Student: What is the starting design, and how does it sit on its target?

Tutor: It is a 64-residue helical minibinder against an RNA polymerase sigma-70 region 2 domain-containing protein from Clostridium tyrobutyricum. Its second and third helices make most of the contacts, against a largely helical surface. Every structure and binding effect here is a prediction, not an experimental finding.

Student: So these are the two chains.

Target, possibly one domain of the protein: MQYTEEGLKNLIEGIKKRDNDFIYTLQMDFIGAMKDQYYKYIGKEFGNSDEDDVINISLHKIVSSIHMFRGNTWKEFKGYVFKIIINTVINYRRTLMRKANAEILEYSYHNITESLENKVISKIIYSYIIENSNLSKRENEYKMAILKHGSIEEYLRENDGNPRALNQAGYRMRQKLRKTMEEHGIKFDF

Starting binder: MDFAERLLDLIGVDSPDRLEKADRVFFQFMEEVGEDADPEDVIRLFKAYVIVITVIEREERRRR

Backbone model:
């Protein structure tokens, strides 16, 4: 729906007053965009079960922030609303990702504790993973750079070296740590 | 502060140094808590670390 400046002013004033007819009009004007952004960022990966919740959150945010809109054209208003829709969908996706990662962590913990039930076994795994990953000289240099200096960049302010070589050492270190954890019963099934 | 939760929070950060930050949190746990940690905390930390570096590496691969 495209609005004149006067039609847009009436819509915005109705939303500011929390008039349900104007809020419904807002929903109808933007429901397609909300569904499109939901599908793009959430629905492809997580399915459509949260679609209505995300739409309602988007509407609430538009209504609660309507007083912040400073433009007077339909094009400006569409941009304002679309930014809120995109930010809402992206933030909701982050929540879903955090929940999914927490569920994976809880599942993995349960399976490990069934096979590793006492402190002696856990201390062996701790020591084994760190001390016996067979890290190379360059991989240990990367570890020291991060541990002592916080980053490769800070390390290289005081030390000669190649940042690309250290980045590659970091990559190899992480692969070795993952492999060691897998070999000793920590499974990473997503 | 829960080290595993600090690691998982990095998934939501849009920063080029996320992998270095993950490594730093992991090594800080080893230096500061290490051998005195409960087995549950060690396992939670290791799982969180692998999840986080795997997710971040996948995201960086998709951007290429």
């Amino acid at each position: 729906m495209q609005y004149t400046e006067e039609g847009l002013k009436n819509l915005i004033e109705g939303i500011k007053k929390r008039d349900n007819d104007f809020i419904y009009t807002l929903q109808m004007d933007f429901i397609g965009a909300m569904k499109d952004q939901y599908y793009k960022y959430i629905g492809k990966e997580f399915g459509n079960s949260d679609e209505d919740d995300v739409i309602n959150i988007s509407l609430h945010k538009i209504v609660s922030s309507i007083h912040m809109f400073r433009g007077n054209t339909w094009k400006e208003f569409k941009g304002y609303v679309f930014k809120i829709i995109i930010n809402t969908v992206i933030n909701y996706r982050r929540t879903l990702m955090r929940k999914a990662n927490a569920e994976i962590l809880e599942y993995s913990y349960h399976n490990i504790t069934e096979s590793l039930e006492n402190k002696v076994i856990s201390k062996i795994i701790y020591s084994y993973i760190i001390e016996n990953s067979n890290l190379s000289k360059r991989e240990n240099e990367y570890k020291m750079a991060i541990l002592k200096h916080g980053s490769i960049e800070e390390y290289l302010r005081e030390n000669d070296g190649n940042p690309r070589a250290l980045n590659q050492a970091g990559y190899r270190m992480r692969q070795k740590l993952r492999k060691t954890m897998e070999e000793h019963g920590i499974k990473f099934d997503f | 502060m829960d080290f595993a939760e600090r690691l998982l929070d990095l998934i939501g950060v849009d920063s080029p140094d996320r992998l270095e930050k993950a490594d730093r949190v992991f090594f800080q746990f080893m230096e500061e808590v290490g051998e005195d940690a409960d087995p549950e905390d060690v396992i939670r930390l290791f799982k969180a670390y692998v999840i986080v570096i795997t997710v971040i590496e996948r995201e960086e691969r998709r951007r290429r």

Would tyrosine 49 to histidine make the binder better?

Tutor: Probably not; it looks much worse. Tyr49, on the binder's third helix, only grazes the target's Met173, Arg174, Leu177 and Met181, yet with histidine no reliable pose emerges. A smaller, more polar ring may suit these mostly greasy neighbours poorly, or may disturb the binder's fold.

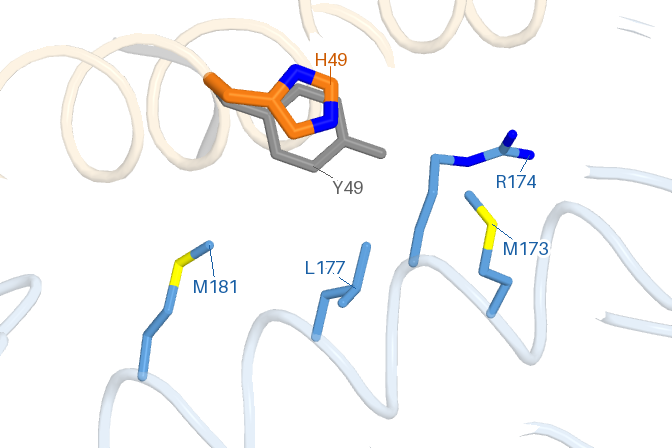
Tyrosine 49 to histidine near the target's Met173, Arg174, Leu177 and Met181, with the old side chain gray, the new one orange and target residues blue. The close-ups each come from a single predicted structure, whose polar contacts are dashed; the text follows the consensus of the predictions, so the two can differ.

Student: What does alanine 48 to tryptophan do to affinity?

Tutor: It is predicted to reduce it. Ala48, also on helix 3, brushes the target's Leu105. Tryptophan reaches the target's Asn101, but the binder's Phe46 loses its contact with the target's Ile186. The big ring may crowd the helix out of a snug fit.

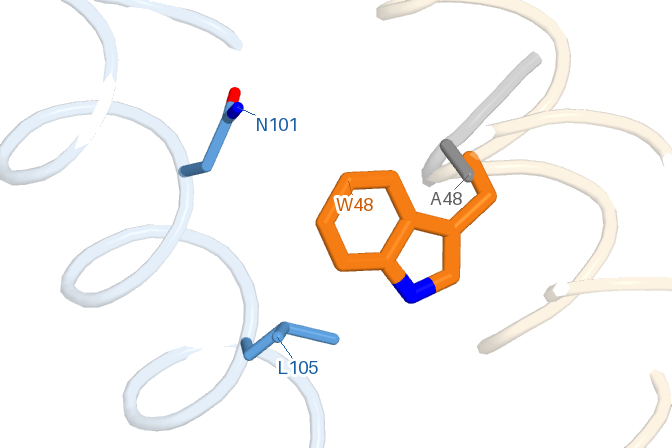
Alanine 48 to tryptophan, with the target's Asn101 and Leu105.

Student: Are leucine 8 to tyrosine, phenylalanine 27 to asparagine, methionine 30 to alanine and glutamate 31 to aspartate together likely to make it stickier?

Tutor: No, likely far less sticky, with no dependable pose. In the incumbent, our best design so far, Leu8 on helix 1 skims the target's Asn101 and Leu105. On helix 2, Phe27 lies against the target's Lys143, Ile146, Leu147 and Met173, Met30 against its Tyr126, and Glu31 against its Leu147. Shortening those three plausibly strips away packing, but no single mutation can be blamed.

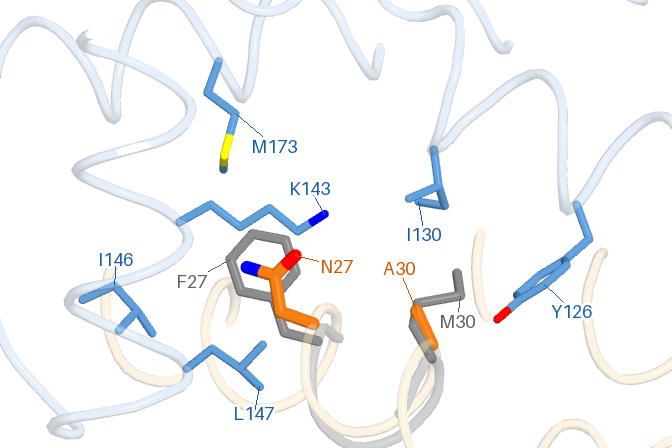
Phenylalanine 27 to asparagine and methionine 30 to alanine, with target residues including Tyr126, Ile146, Leu147 and Met173.

Student: Predict which way isoleucine 53 to tyrosine shifts affinity.

Tutor: Downward; affinity likely drops. Ile53, on helix 3, rests on the target's Arg174. Tyrosine keeps that contact and adds a hydrogen bond to the arginine's backbone, but the binder moves. Some contacts form elsewhere, while the binder's Asp23, Phe26 and Phe27 lose packing with the target's Arg174, Met181 and Ile146, respectively. The ring may be too bulky here.

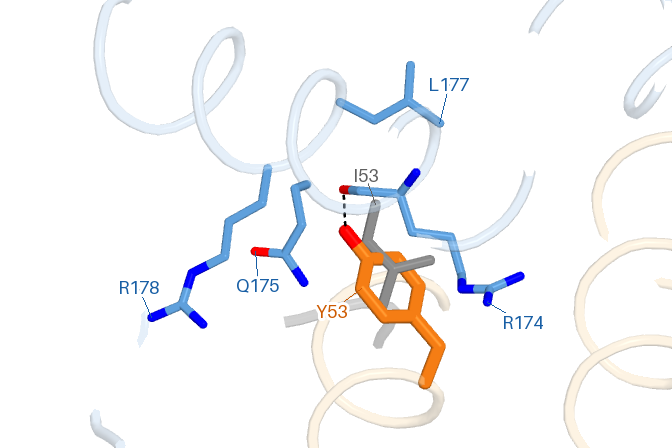
Isoleucine 53 to tyrosine, with the target's Arg174, Gln175, Leu177 and Arg178.

Student: Would combining aspartate 23 to valine, glycine 34 to proline, phenylalanine 46 to leucine and lysine 47 to histidine improve the binder?

Tutor: Probably not; it looks far worse, and no convincing pose is found. Asp23, on helix 2, hydrogen-bonds to the target's Tyr142 and forms a salt bridge with its Arg174; valine can do neither. On helix 3, Phe46 nestles among the target's Ile125, Ile129, Met181 and Ile186, while Lys47 runs along its Ser108, Ile112, Ile186 and Phe188 and bonds to its Lys187 backbone. Gly34 makes no lasting contact, but proline could strain its loop. Any of these might contribute.

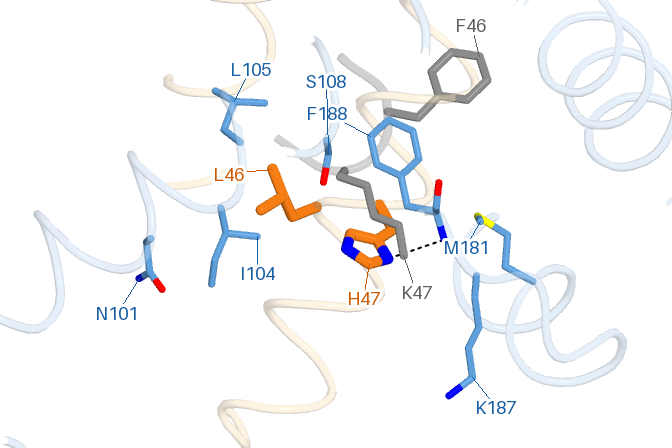
Lysine 47 to histidine and phenylalanine 46 to leucine, with target residues including Ser108, Met181, Lys187 and Phe188.

Student: How does phenylalanine 26 to methionine affect affinity?

Tutor: It lowers the predicted affinity. Phe26, on helix 2, presses against the target's Met181. Methionine meets the target's Leu177 instead, and the binder's Phe46 again loses the target's Ile186. A rigid ring may brace this hydrophobic cluster better than a flexible chain.

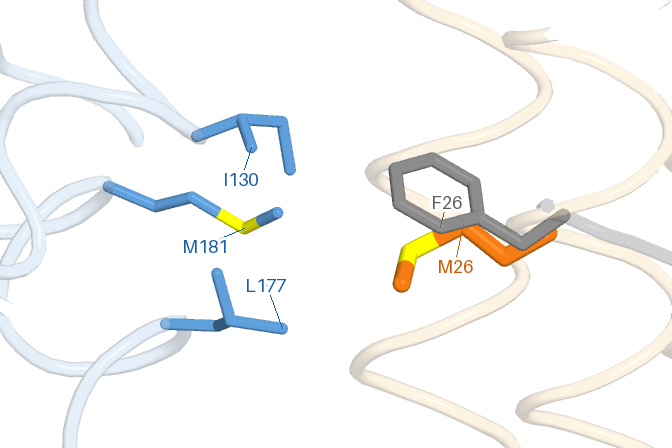
Phenylalanine 26 to methionine, with the target's Ile130, Leu177 and Met181.

Student: Is glutamate 40 to arginine likely to make the binder stickier?

Tutor: No, likely about unchanged. Glu40, early in helix 3, lies against the target's Tyr109 and hydrogen-bonds to it. Arginine merely brushes the target's Ile112. As the pose adjusts, the binder's Tyr49 gains the target's Met181 and its Thr54 loses the target's Phe190. The original hydrogen bond seems dispensable.

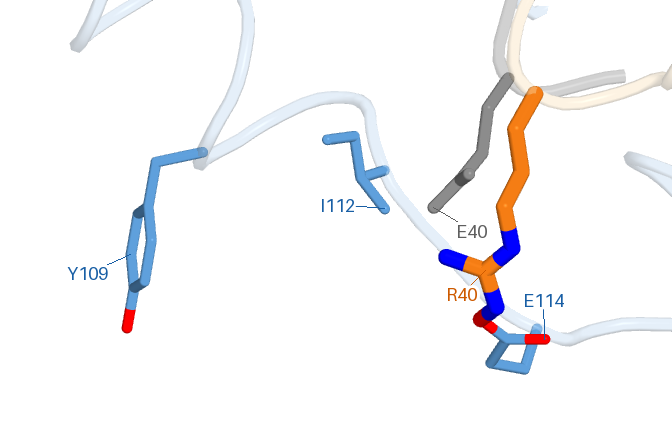
Glutamate 40 to arginine, with the target's Tyr109, Ile112 and Glu114.

Student: Which way does affinity move with glutamate 20 to glutamine, arginine 24 to histidine, proline 39 to lysine and valine 50 to tyrosine?

Tutor: Upward; it likely rises, and all four carry into a new incumbent. On helix 2, Gln20 keeps the target's Ile146 and trades its Ser151 for Ile152, with a hydrogen bond to that backbone. His24 touches the target's Ile146 and Gly150, as arginine did. On helix 3, Pro39 hardly reached the target, whereas the Lys39 backbone bonds to the target's Ser122.

Val50 touched the target's Arg178 and Phe188; Tyr50 spans its Arg178, Met181, Glu182 and Lys187 and hydrogen-bonds to Glu182. A ring with a polar tip seems suited to that mixed surface, but the pose also shifts, and the credit belongs to the set.

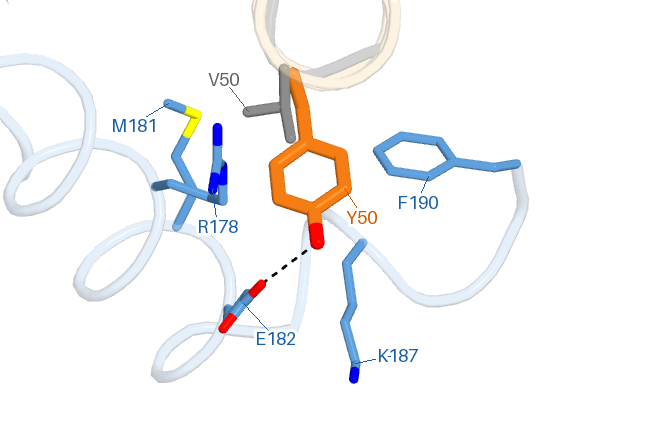
Valine 50 to tyrosine, with target residues including Arg178, Met181, Glu182 and Lys187.

Student: Would lysine 47 to arginine make that design better?

Tutor: Probably not; it looks about the same, so lysine stays. In this incumbent's pose, Lys47 only grazes the target's Ile186. Arginine settles against the target's Phe188 as the binder shifts. Both are long and positive, which may make them interchangeable.

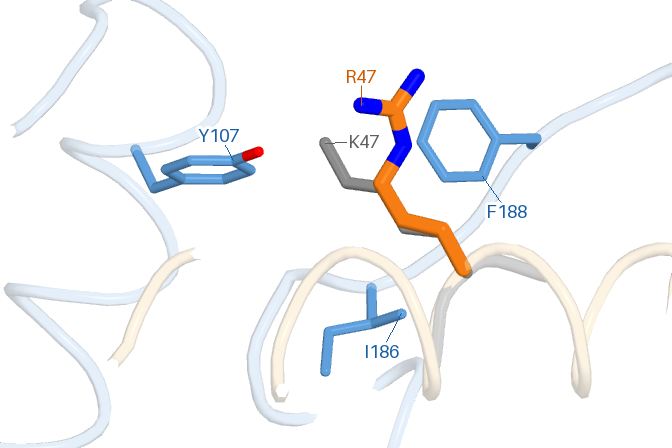
Lysine 47 to arginine, with the target's Tyr107, Ile186 and Phe188.

Student: What does isoleucine 53 to threonine do to affinity?

Tutor: It is predicted to raise it, and threonine joins the incumbent. Thr53 keeps the contact with the target's Arg174 and adds a hydrogen bond to its Arg178. Tyrosine also offered a hydroxyl, on the earlier design, so the advantage may lie in being both polar and compact.

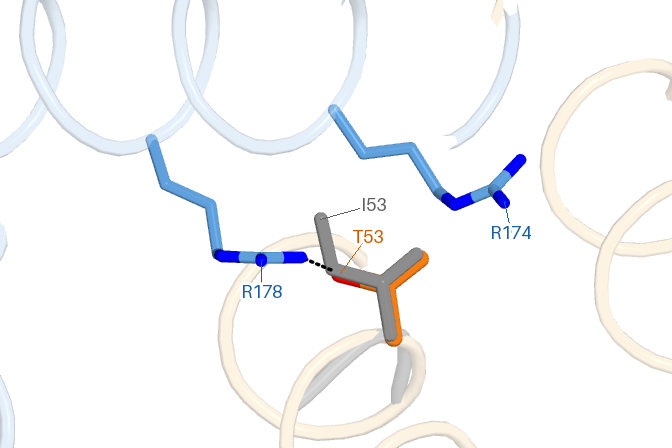
Isoleucine 53 to threonine, with the target's Arg174 and Arg178.

Student: Is phenylalanine 27 to tryptophan likely to make it stickier?

Tutor: No, likely much the same, and phenylalanine stays. Tryptophan keeps the target's Lys143, Leu147 and Met173, gives up its Ile146, and reaches its Ile130, Leu135 and Leu177. The pose moves, adding some packing nearby but parting the binder's Phe26 from the target's Tyr126. Gains and losses may cancel.

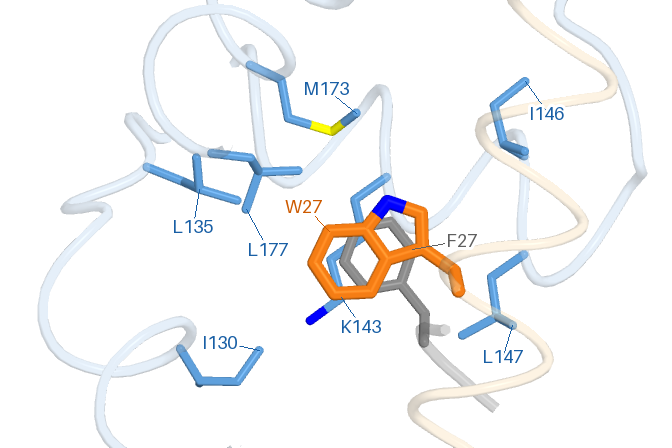
Phenylalanine 27 to tryptophan, with target residues including Ile130, Leu135, Ile146, Leu147 and Met173.

Student: Predict the direction for aspartate 9 to serine.

Tutor: Neither; affinity likely holds, and aspartate stays. Asp9, on helix 1, began with a salt bridge to the target's Arg98, but by this round neither it nor serine makes a lasting contact. The pose shifts and the binder's Phe26 loses its backbone hydrogen bond to the target's Tyr126, at no apparent cost.

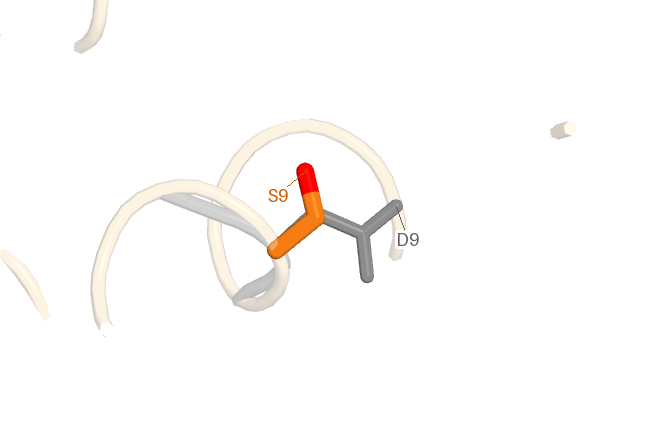
Aspartate 9 to serine, with no target residue near enough to draw.

Student: Would leucine 19 to valine improve the binder?

Tutor: Probably not; it looks unchanged, so leucine remains. Both residues, on helix 2, lean on the target's Arg174, suggesting a smaller hydrophobic group suffices. The binder's Phe26 loses the target's Tyr126, again without evident penalty.

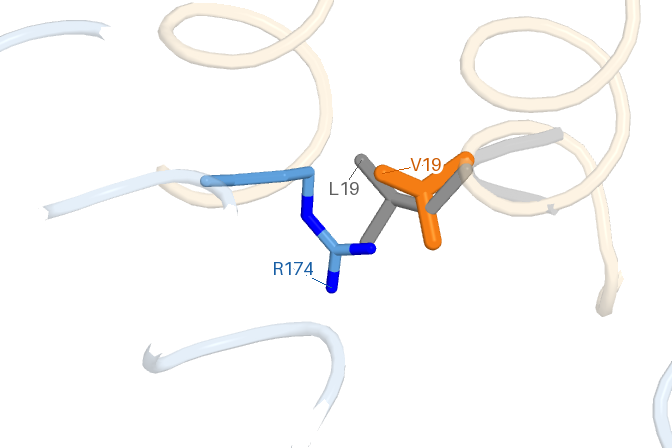
Leucine 19 to valine, with the target's Arg174.

Student: How does glutamine 28 to threonine affect affinity?

Tutor: It raises the predicted affinity and is carried forward. Both side chains, on helix 2, only skim the target's Leu147, so the contacts don't explain the gain.

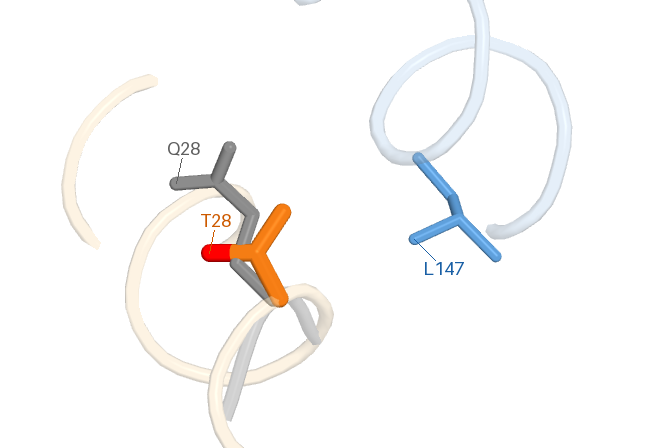
Glutamine 28 to threonine, with the target's Leu147.

Student: Is leucine 19 to aspartate likely to make it stickier?

Tutor: No, likely less sticky. Aspartate still touches the target's Arg174 and adds a salt bridge to it. The binder's Gln20 gains the target's Tyr142, while its Tyr50 loses the target's Phe188. The binder's Asp23 already pairs with that arginine, so another acid may not repay the cost of shedding water. That fits leucine and valine both faring better.

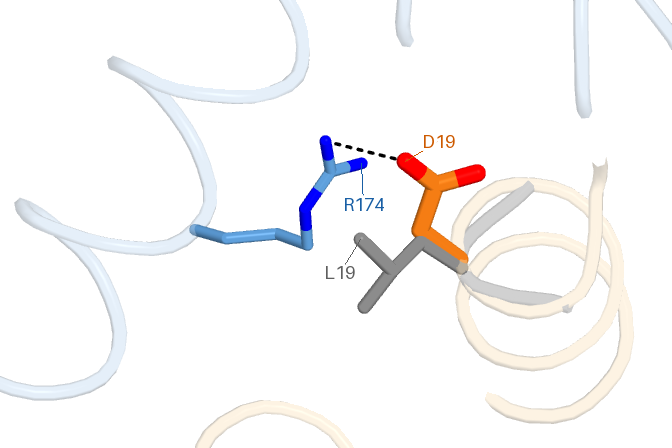
Leucine 19 to aspartate, with the target's Arg174.

Student: Which design comes out best?

Tutor: The one carrying Gln20, His24, Thr28, Lys39, Tyr50 and Thr53. It is predicted to bind far better than the start, with a confidently modelled interface.

Final binder: MDFAERLLDLIGVDSPDRLQKADHVFFTFMEEVGEDADKEDVIRLFKAYYIVTTVIEREERRRR

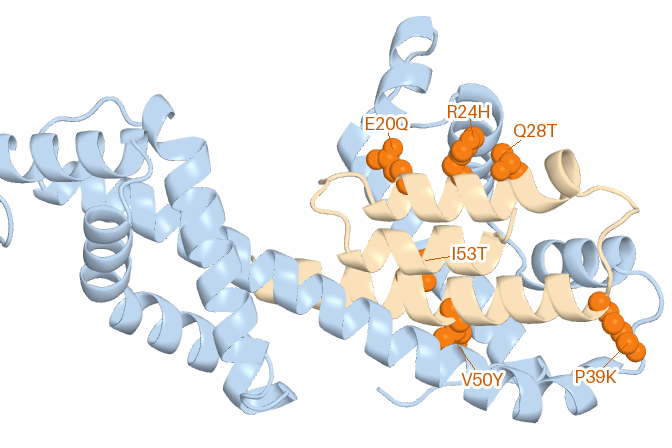
The final complex, with the target pale blue, the binder pale orange and side chains that differ from the start as orange spheres.

Student: So what does this target want from a binder?

Tutor: The predictions favor an aromatic core ringed by polar contacts. The binder's Phe26, Phe46 and Tyr49 gather around the target's Met181, while Phe27 sits by its Ile146, Leu147 and Met173, where tryptophan also fits. The target's Arg174 and Arg178 are met by the binder's Asp23, Glu57 and small, polar Thr53, with a hydrophobic residue at binder position 19. Binder position 47 takes a long, positive side chain. Gln20, His24, Lys39 and Tyr50 are favored as a set, and Thr28 for unclear reasons.

The predictions argue against bulky rings at binder positions 48 and 53, methionine at 26, histidine at 49 and aspartate at 19. Changing several interface residues at once around Phe27 or Phe46 also looks risky, and an added hydrogen bond or salt bridge need not help when packing is lost elsewhere.